# Substitutions in a minibinder against a YdhG-like protein

The target was a YdhG-like domain-containing protein from Methylovulum psychrotolerans.

Target sequence: MPNSDASGSITTIIEDYAALLRQFDAFSKNATSQSEALGAICVGQPNPSYGEFSIKIAGHTLFFILTSFLDSDKKLMGAVECYQEKKYPHLEKIKLGRFTFNPKGDTSERELSQDIQLSIEEEADALYLILPFIKKSLA

Starting binder sequence: MSSREDLLELIDAMERFIKTGDVSEVEELVARLSGDPGFKPFVSFAKTFFSKWIERVERRKKRRKNNGDDDERRRKRRRR

Predicted structure:
Amino acid sequence: MPNSDASGSITTIIEDYAALLRQFDAFSKNATSQSEALGAICVGQPNPSYGEFSIKIAGHTLFFILTSFLDSDKKLMGAVECYQEKKYPHLEKIKLGRFTFNPKGDTSERELSQDIQLSIEEEADALYLILPFIKKSLA
Amino acid sequence: MSSREDLLELIDAMERFIKTGDVSEVEELVARLSGDPGFKPFVSFAKTFFSKWIERVERRKKRRKNNGDDDERRRKRRRR
């Protein structure tokens, strides 16, 4: 049947990864815009070629990076991973967490009270997606 | 008062607003901070964020209503 052809095509993987990059770019723009409104200083420009951006808020620097992986059904998925830079006692990056998303932009995260599946492309959802990481960085 | 602590309070209030739909805690925090000229961008942002989130929730309610109608129709057919 056509399942292996659809899932195994290198053209499909290239197109899915390009979609992940575009969606991450949209997320980075929304996330930095929302963070600046909170008084964050966005010290890193989004770099779509490398799938990364950073924000600095209340003296803490957070790094967000895009990675990709195949799920159990061999579908290409994205992950946004968040790291906090710690300068003392040693310079290191501490992983605060991550969420995943598919090439359609649907994330692993849900807002529970209204049962909303969060989208990586939605402007309001971008702030909701980063708030737990900001909260962890300030704790 | 550090801006870190004020920001954490605002983030917690925004999370509770998202969970409950009740903006009163965020409004009280914004009112408390609005006496400080340095907090005017926070006040403006909070109002903008509430508007955007309300619109997001309304889009979800419309989609959920459509799904619920289908579900009710299926339940009626099963129970009759």
């Amino acid at each position: 049947m056509p399942n292996s052809d659809a899932s195994g095509s290198i053209t499909t993987i290239i197109e899915d990864y390009a979609a992940l990059l575009r969606q991450f770019d949209a997320f980075s723009k929304n996330a930095t815009s929302q963070s600046e409104a909170l008084g964050a200083i966005c010290v890193g420009q989004p770099n779509p070629s490398y799938g990364e951006f950073s924000i600095k808020i209340a003296g803490h620097t957070l790094f967000f990076i895009l990675t990709s992986f195949l799920d159990s059904d061999k579908k290409l998925m994205g992950a946004v991973e968040c790291y906090q830079e710690k300068k003392y006692p040693h310079l290191e990056k501490i992983k605060l967490g991550r969420f995943t998303f598919n090439p359609k932009g649907d994330t692993s995260e849900r807002e529970l009270s209204q049962d909303i599946q969060l989208s990586i492309e939605e402007e309001a959802d971008a702030l909701y997606l980063i708030l737990p990481f900001i909260k962890k960085s300030l704790a | 008062m550090s801006s870190r602590e004020d920001l954490l309070e605002l983030i917690d209030a925004m999370e509770r607003f998202i969970k409950t739909g009740d903006v009163s805690e965020v409004e009280e925090l914004v009112a408390r901070l609005s006496g400080d000229p340095g907090f005017k961008p926070f006040v403006s942002f909070a109002k903008t964020f509430f508007s955007k989130w309300i619109e997001r929730v309304e889009r979800r309610k419309k989609r959920r209503k459509n799904n619920g109608d289908d579900d009710e129709r299926r339940r009626k057919r099963r129970r009759r």

Every structure and effect on binding described here was computed rather than measured.

## Binder helices 1 and 3

Step 1 made L7S in binder helix 1 and F45L in helix 3. Neither old residue had assignable contacts, because the starting design could not be placed reliably on the target. With both substitutions in place, predicted binding was about the same as for the reference, the best design so far. S7 grazed target L138, and L45 grazed target L127, L131 and I134, probably too lightly to help.

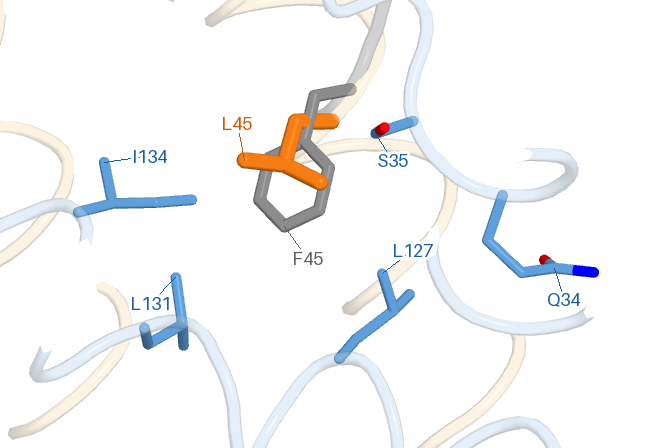
F45L near target L127, L131 and I134, with the old binder laid onto the new pose, the old side chain gray, the new one orange and target residues blue. Only one of the repeated predictions is pictured each time, with dashes for its possible hydrogen bonds; the discussion ignores those that don't recur across predictions.

Step 2 tried M14L, F45W, K52Q and R56N on the same unplaced reference. The modelled binder held the target about as firmly. It too lacked a reliable placement, leaving no contacts to interpret.

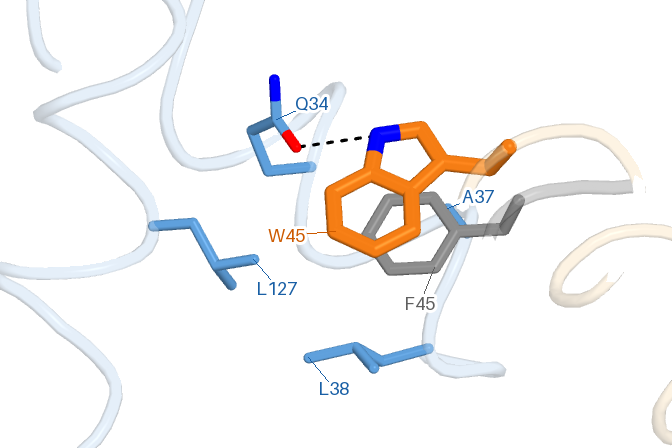
F45W beside target Q34, A37, L38 and L127.

Step 3 paired I18P with K52R and was predicted to be roughly on par with the reference. P18 lay against target E111 and Y128, its backbone hydrogen-bonding to target S113 and Q114, while R52 formed a salt bridge with target E123. Proline's tendency to disrupt helices may have offset these contacts.

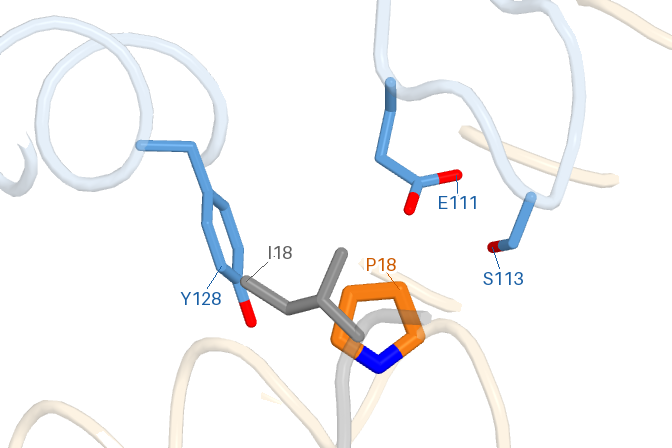
I18P beside target E111, S113 and Y128.

Edited in step 4 by R4W, F45Y, W53M and R60Y, the binder was expected to bind about as strongly. Redistributing the aromatic side chains left its position on the target uncertain.

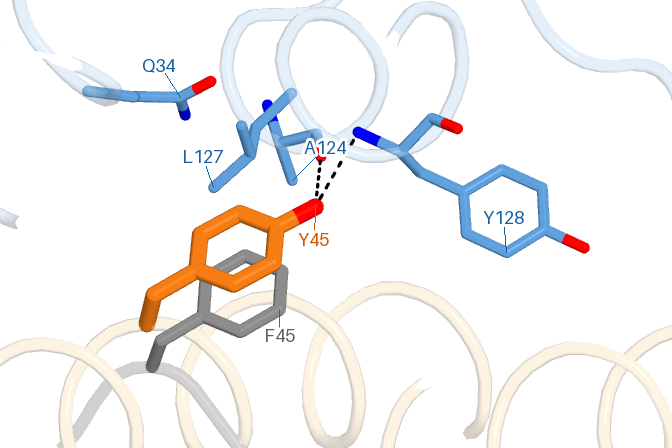
F45Y near target Q34, A124, L127 and Y128, with the old binder laid onto the new pose.

Step 5 put P41S and W53F into helix 3. With these in place, predicted binding stayed about the same. No dependable contacts emerged, and the starting design remained the reference.

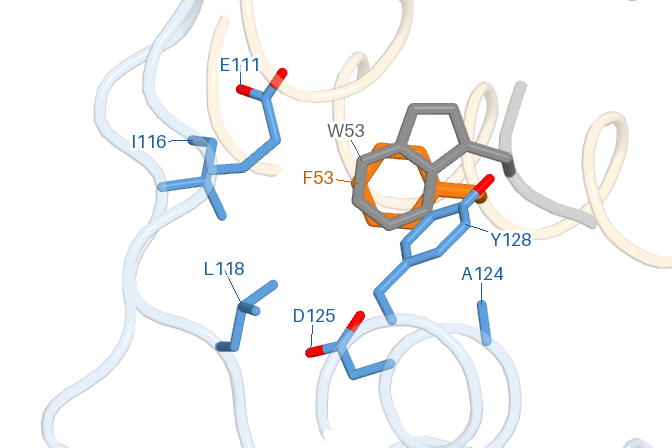
W53F among target E111, I116, L118, A124, D125 and Y128.

## Around target I116 and the neighboring helix

Step 6 combined R60Y in helix 3, D69E in a loop, and E72R and R73D in helix 4, all without assignable contacts beforehand. The modelled binder held the target more firmly and became the reference. Y60 rested on target I116, while the other new residues made no lasting target contact. An aromatic ring suits an isoleucine surface, but R60Y cannot take sole credit: it was never tested alone, and step 4 had included it without a gain.

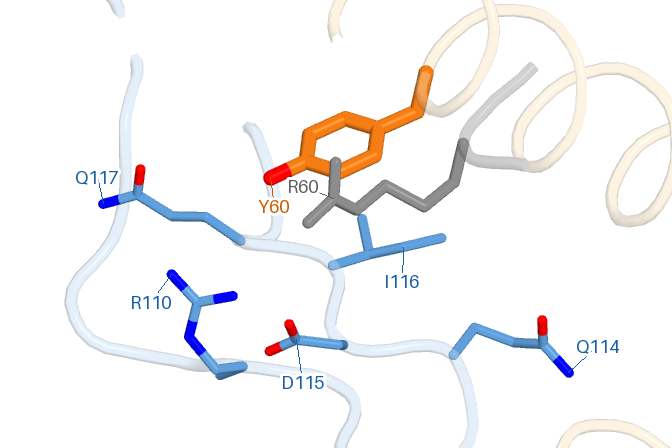
R60Y beside target Q114, D115, I116 and Q117.

Step 7 made F45W and R56N. In the new reference, F45 lay against target A37 and L127, while R56 formed salt bridges with target E122 and D125 and hydrogen-bonded to the backbone of target Q117. The variant was predicted to be looser and lost its reliable placement. Short, neutral asparagine cannot replace those salt bridges, and tryptophan may have been too bulky.

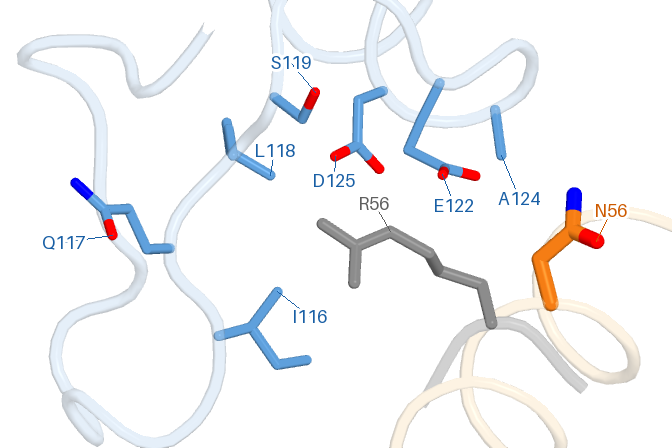
R56N near target Q117, E122 and D125.

Step 8 introduced D12Q, I18S, W53R and R56N. D12 had paired with target K135, I18 had touched target Y128, W53 had covered target E111, L118 and A124, and R56 had bridged the acidic pair. So edited, the binder was expected to bind less strongly. Its position became uncertain, plausibly because charge pairing and nonpolar contact were stripped away together.

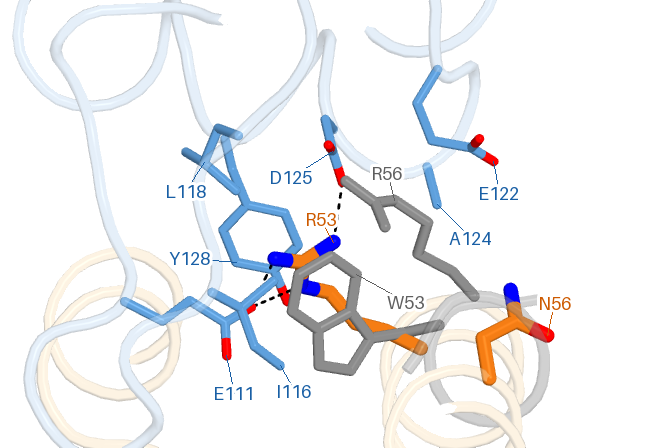
W53R and R56N near target E111, L118, E122, A124 and D125.

Step 9 made G38A, F42V, I54L and R56N. G38 and I54 had no persistent target partners, whereas F42 touched target L38 and R56 held its salt bridges. With these substitutions in place, predicted binding was worse. No trustworthy arrangement remained, perhaps through loss of the arginine, the phenyl ring or both.

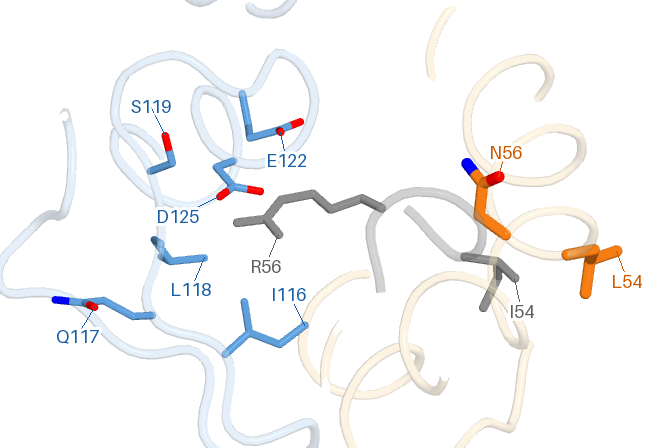
R56N and I54L near target Q117, E122 and D125, with the variant laid onto the earlier design's pose.

Step 10 tried E15R and Y60W, where E15 had formed a salt bridge with target K135 and Y60 had rested on target I116. The modelled binder held the target less firmly, and its contacts could not be assigned. Arginine might have repelled the lysine, or the larger ring might have fitted poorly.

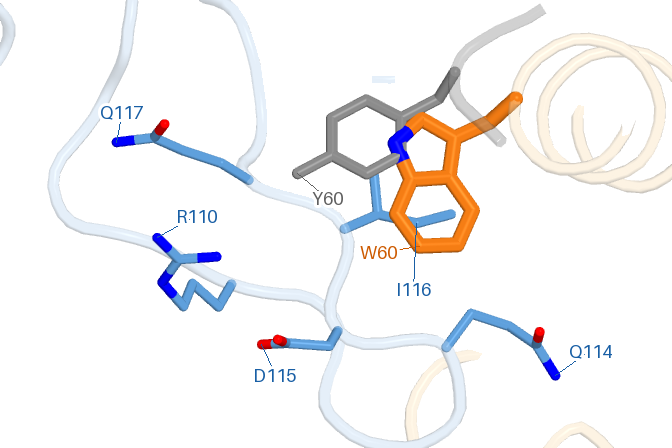
Y60W beside target Q114, D115, I116 and Q117.

## Around target Q114 and Y128

Step 11 made I18T and V57N, replacing side chains that touched target Y128 and Q114, respectively. The variant was predicted to be looser than the reference and could not be placed with confidence. Both replacements were polar, suggesting that nonpolar contact mattered at one site or both.

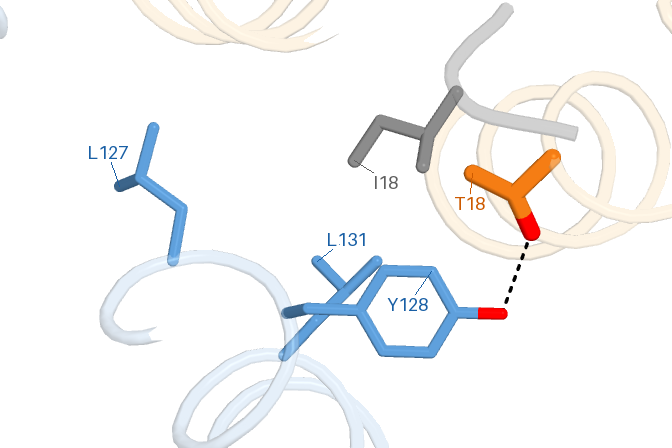
I18T beside target L127, Y128 and L131.

Step 12 introduced I18M and K19D. I18 had leaned on target Y128, while K19 only brushed target E111, S113 and Y128. So edited, the binder was expected to bind far more strongly, and it became the reference.

M18 kept the contact with target Y128 and added a hydrogen bond from its backbone to target Q114. D19 settled against target L112, hydrogen-bonded to the side chain and backbone of target S113, and paired backbone to backbone with target S113 and Q114. Farther away, binder L7 gained contact with target L38, and binder P41 and F42 with target A37, although binder W53 left target E111. Flexible methionine and short, hydrogen-bond-accepting aspartate may together have let helix 1 seat against the target loop, but their contributions were not separated.

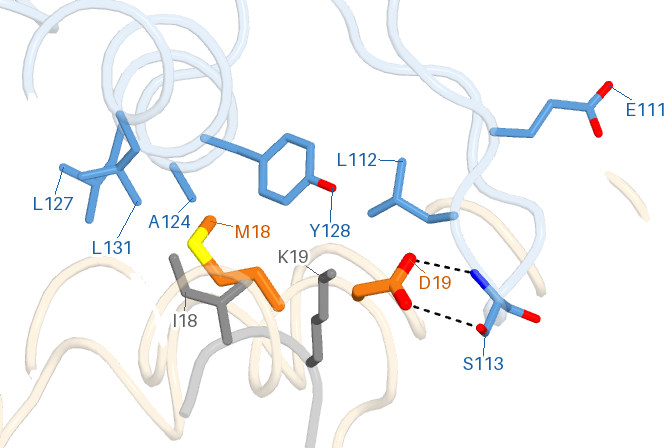
K19D and I18M near target E111, L112, S113 and Y128.

Step 13 made G21E and K61R at positions that both grazed target Q114. With these in place, predicted binding was worse. E21 still only grazed that glutamine, and R61 hydrogen-bonded to it, but binder M18 lost its own bond there. Binder D19 traded its bonds to the backbone of target S113 for others to target S113 and Y128, and came close to negatively charged target E111. This rearrangement and repulsion probably outweighed the added bonds.

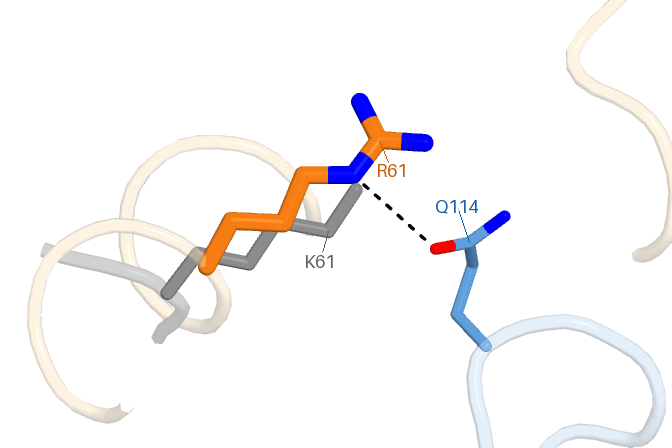
K61R beside target Q114.

## The nonpolar face and its charged edges

Step 14 combined L7I, L10N, F49I and R56H. L7 had touched target L38 and L138, L10 had brushed target L38, and F49 had covered target A124 and L127. R56 had engaged target I116, Q117, E122 and D125. The modelled binder held the target far less firmly and had no reliable placement. Histidine is shorter than arginine and mostly uncharged, so lost salt bridges may have compounded poorer nonpolar packing.

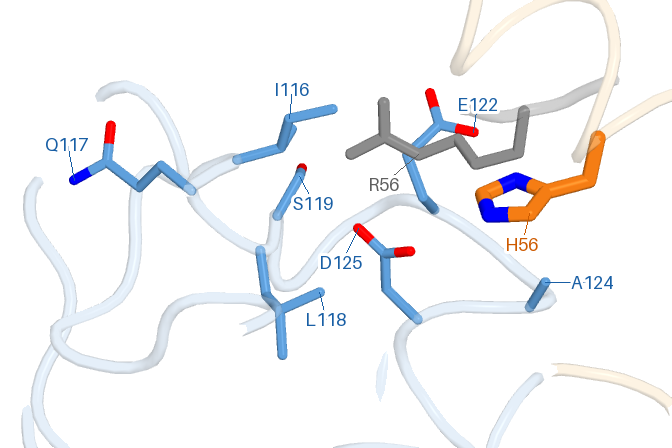
R56H near target I116, Q117, E122 and D125.

Step 15 made F17R, M18T, P41Q and R56L. F17 had skimmed target Q114, M18 had engaged target Q114 and Y128, P41 had met target A37, and R56 had bridged the acidic pair. The variant was predicted to be far looser than the reference, with its position unresolved. Leucine cannot form salt bridges, and threonine offers an aromatic ring less surface than methionine, though any of these substitutions could have contributed.

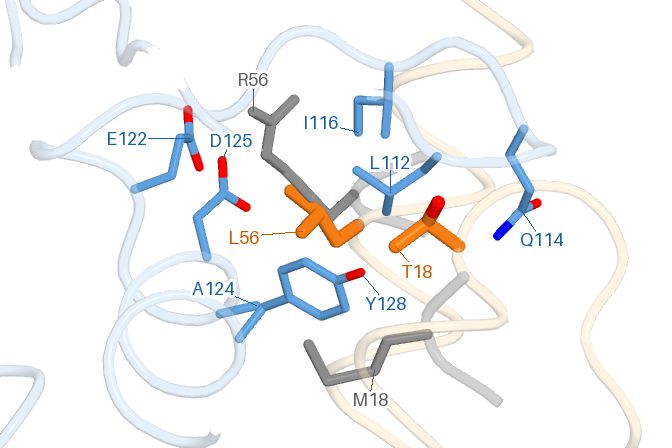
R56L and M18T near target Q114, E122, D125 and Y128, with the variant laid onto the earlier design's pose.

Step 16 introduced E15M, P41S, F42V and Y60R. E15 had touched target L131 and paired with target K135. P41 and the F42 backbone had met target A37, and Y60 had lain across target I116 and Q117. So edited, the binder was expected to bind far less strongly.

M15 touched target L131 and P132 but could not keep the salt bridge. S41 only brushed target A37, V42 met target L38 without the former backbone bond, and R60 retained only target I116. Binder L7, I11 and M18 also lost contacts. Despite some new contacts elsewhere, the interface seemed to have loosened in several places at once.

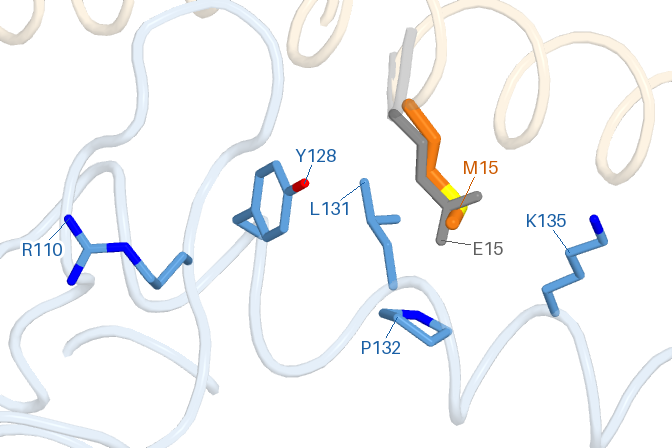
E15M beside target Y128, L131, P132 and K135.

Step 17 made W53F and K76R. W53 had spanned target L112, A124 and D125, while K76 had no lasting target contact. With both substitutions in place, predicted binding was far worse. F53 touched target I116 and A124, R76 stayed unengaged, and binder D19 lost much of its hydrogen bonding to target S113 and Q114. The smaller ring was the likelier cause, since tryptophan may have supported that loop through target L112. In step 5, W53F presumably had no settled interface to disturb.

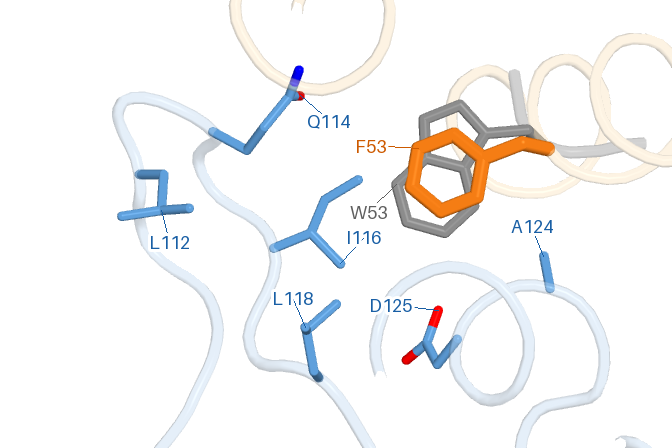
W53F among target L112, Q114, I116, A124 and D125.

## The whole interface

The best design came from step 12 and was predicted to bind far better than the start, with a confidently modelled interface. It carried I18M and K19D together with R60Y, D69E, E72R and R73D from step 6.

Final binder sequence: MSSREDLLELIDAMERFMDTGDVSEVEELVARLSGDPGFKPFVSFAKTFFSKWIERVERYKKRRKNNGEDDRDRRKRRRR

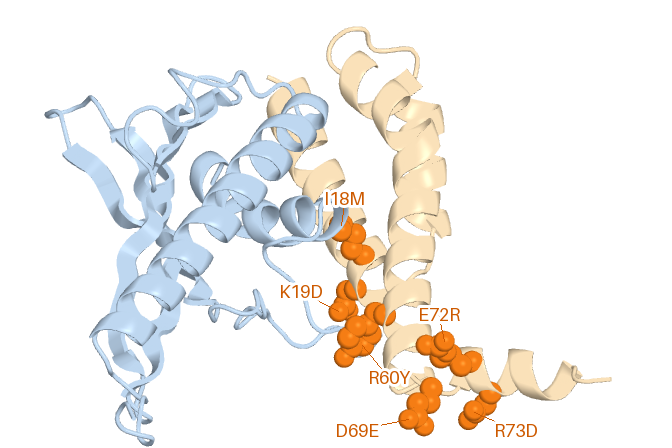
The final complex, with the target pale blue, the binder pale orange and side chains that differ from the start as orange spheres.

On binder helix 1, the predictions favored methionine at 18 against target Y128, together with aspartate at 19 along the target loop from L112 to Q114. Nonpolar binder L7, L8 and I11 covered the patch around target L131, I134 and L138, and acidic binder D12 and E15 paired with target K135.

On helix 3, they favored P41 and F42 beside target A37, phenylalanines at 45 and 49 over target L127, tryptophan at 53 reaching target L112, and valine at 57 and tyrosine at 60 against target I116. Basic side chains matched the target's acidic edge: binder R56 paired with target E122 and D125, and binder K52, R59 and R64 with target E123, E122 and D115, respectively.

The predictions disfavored variants that shrank the ring at binder position 53, replaced R56, removed the acids facing target K135, put small polar residues at 18 or disturbed the hydrogen bonds around binder D19. Because every step changed several residues, each preference for a single position remained an inference.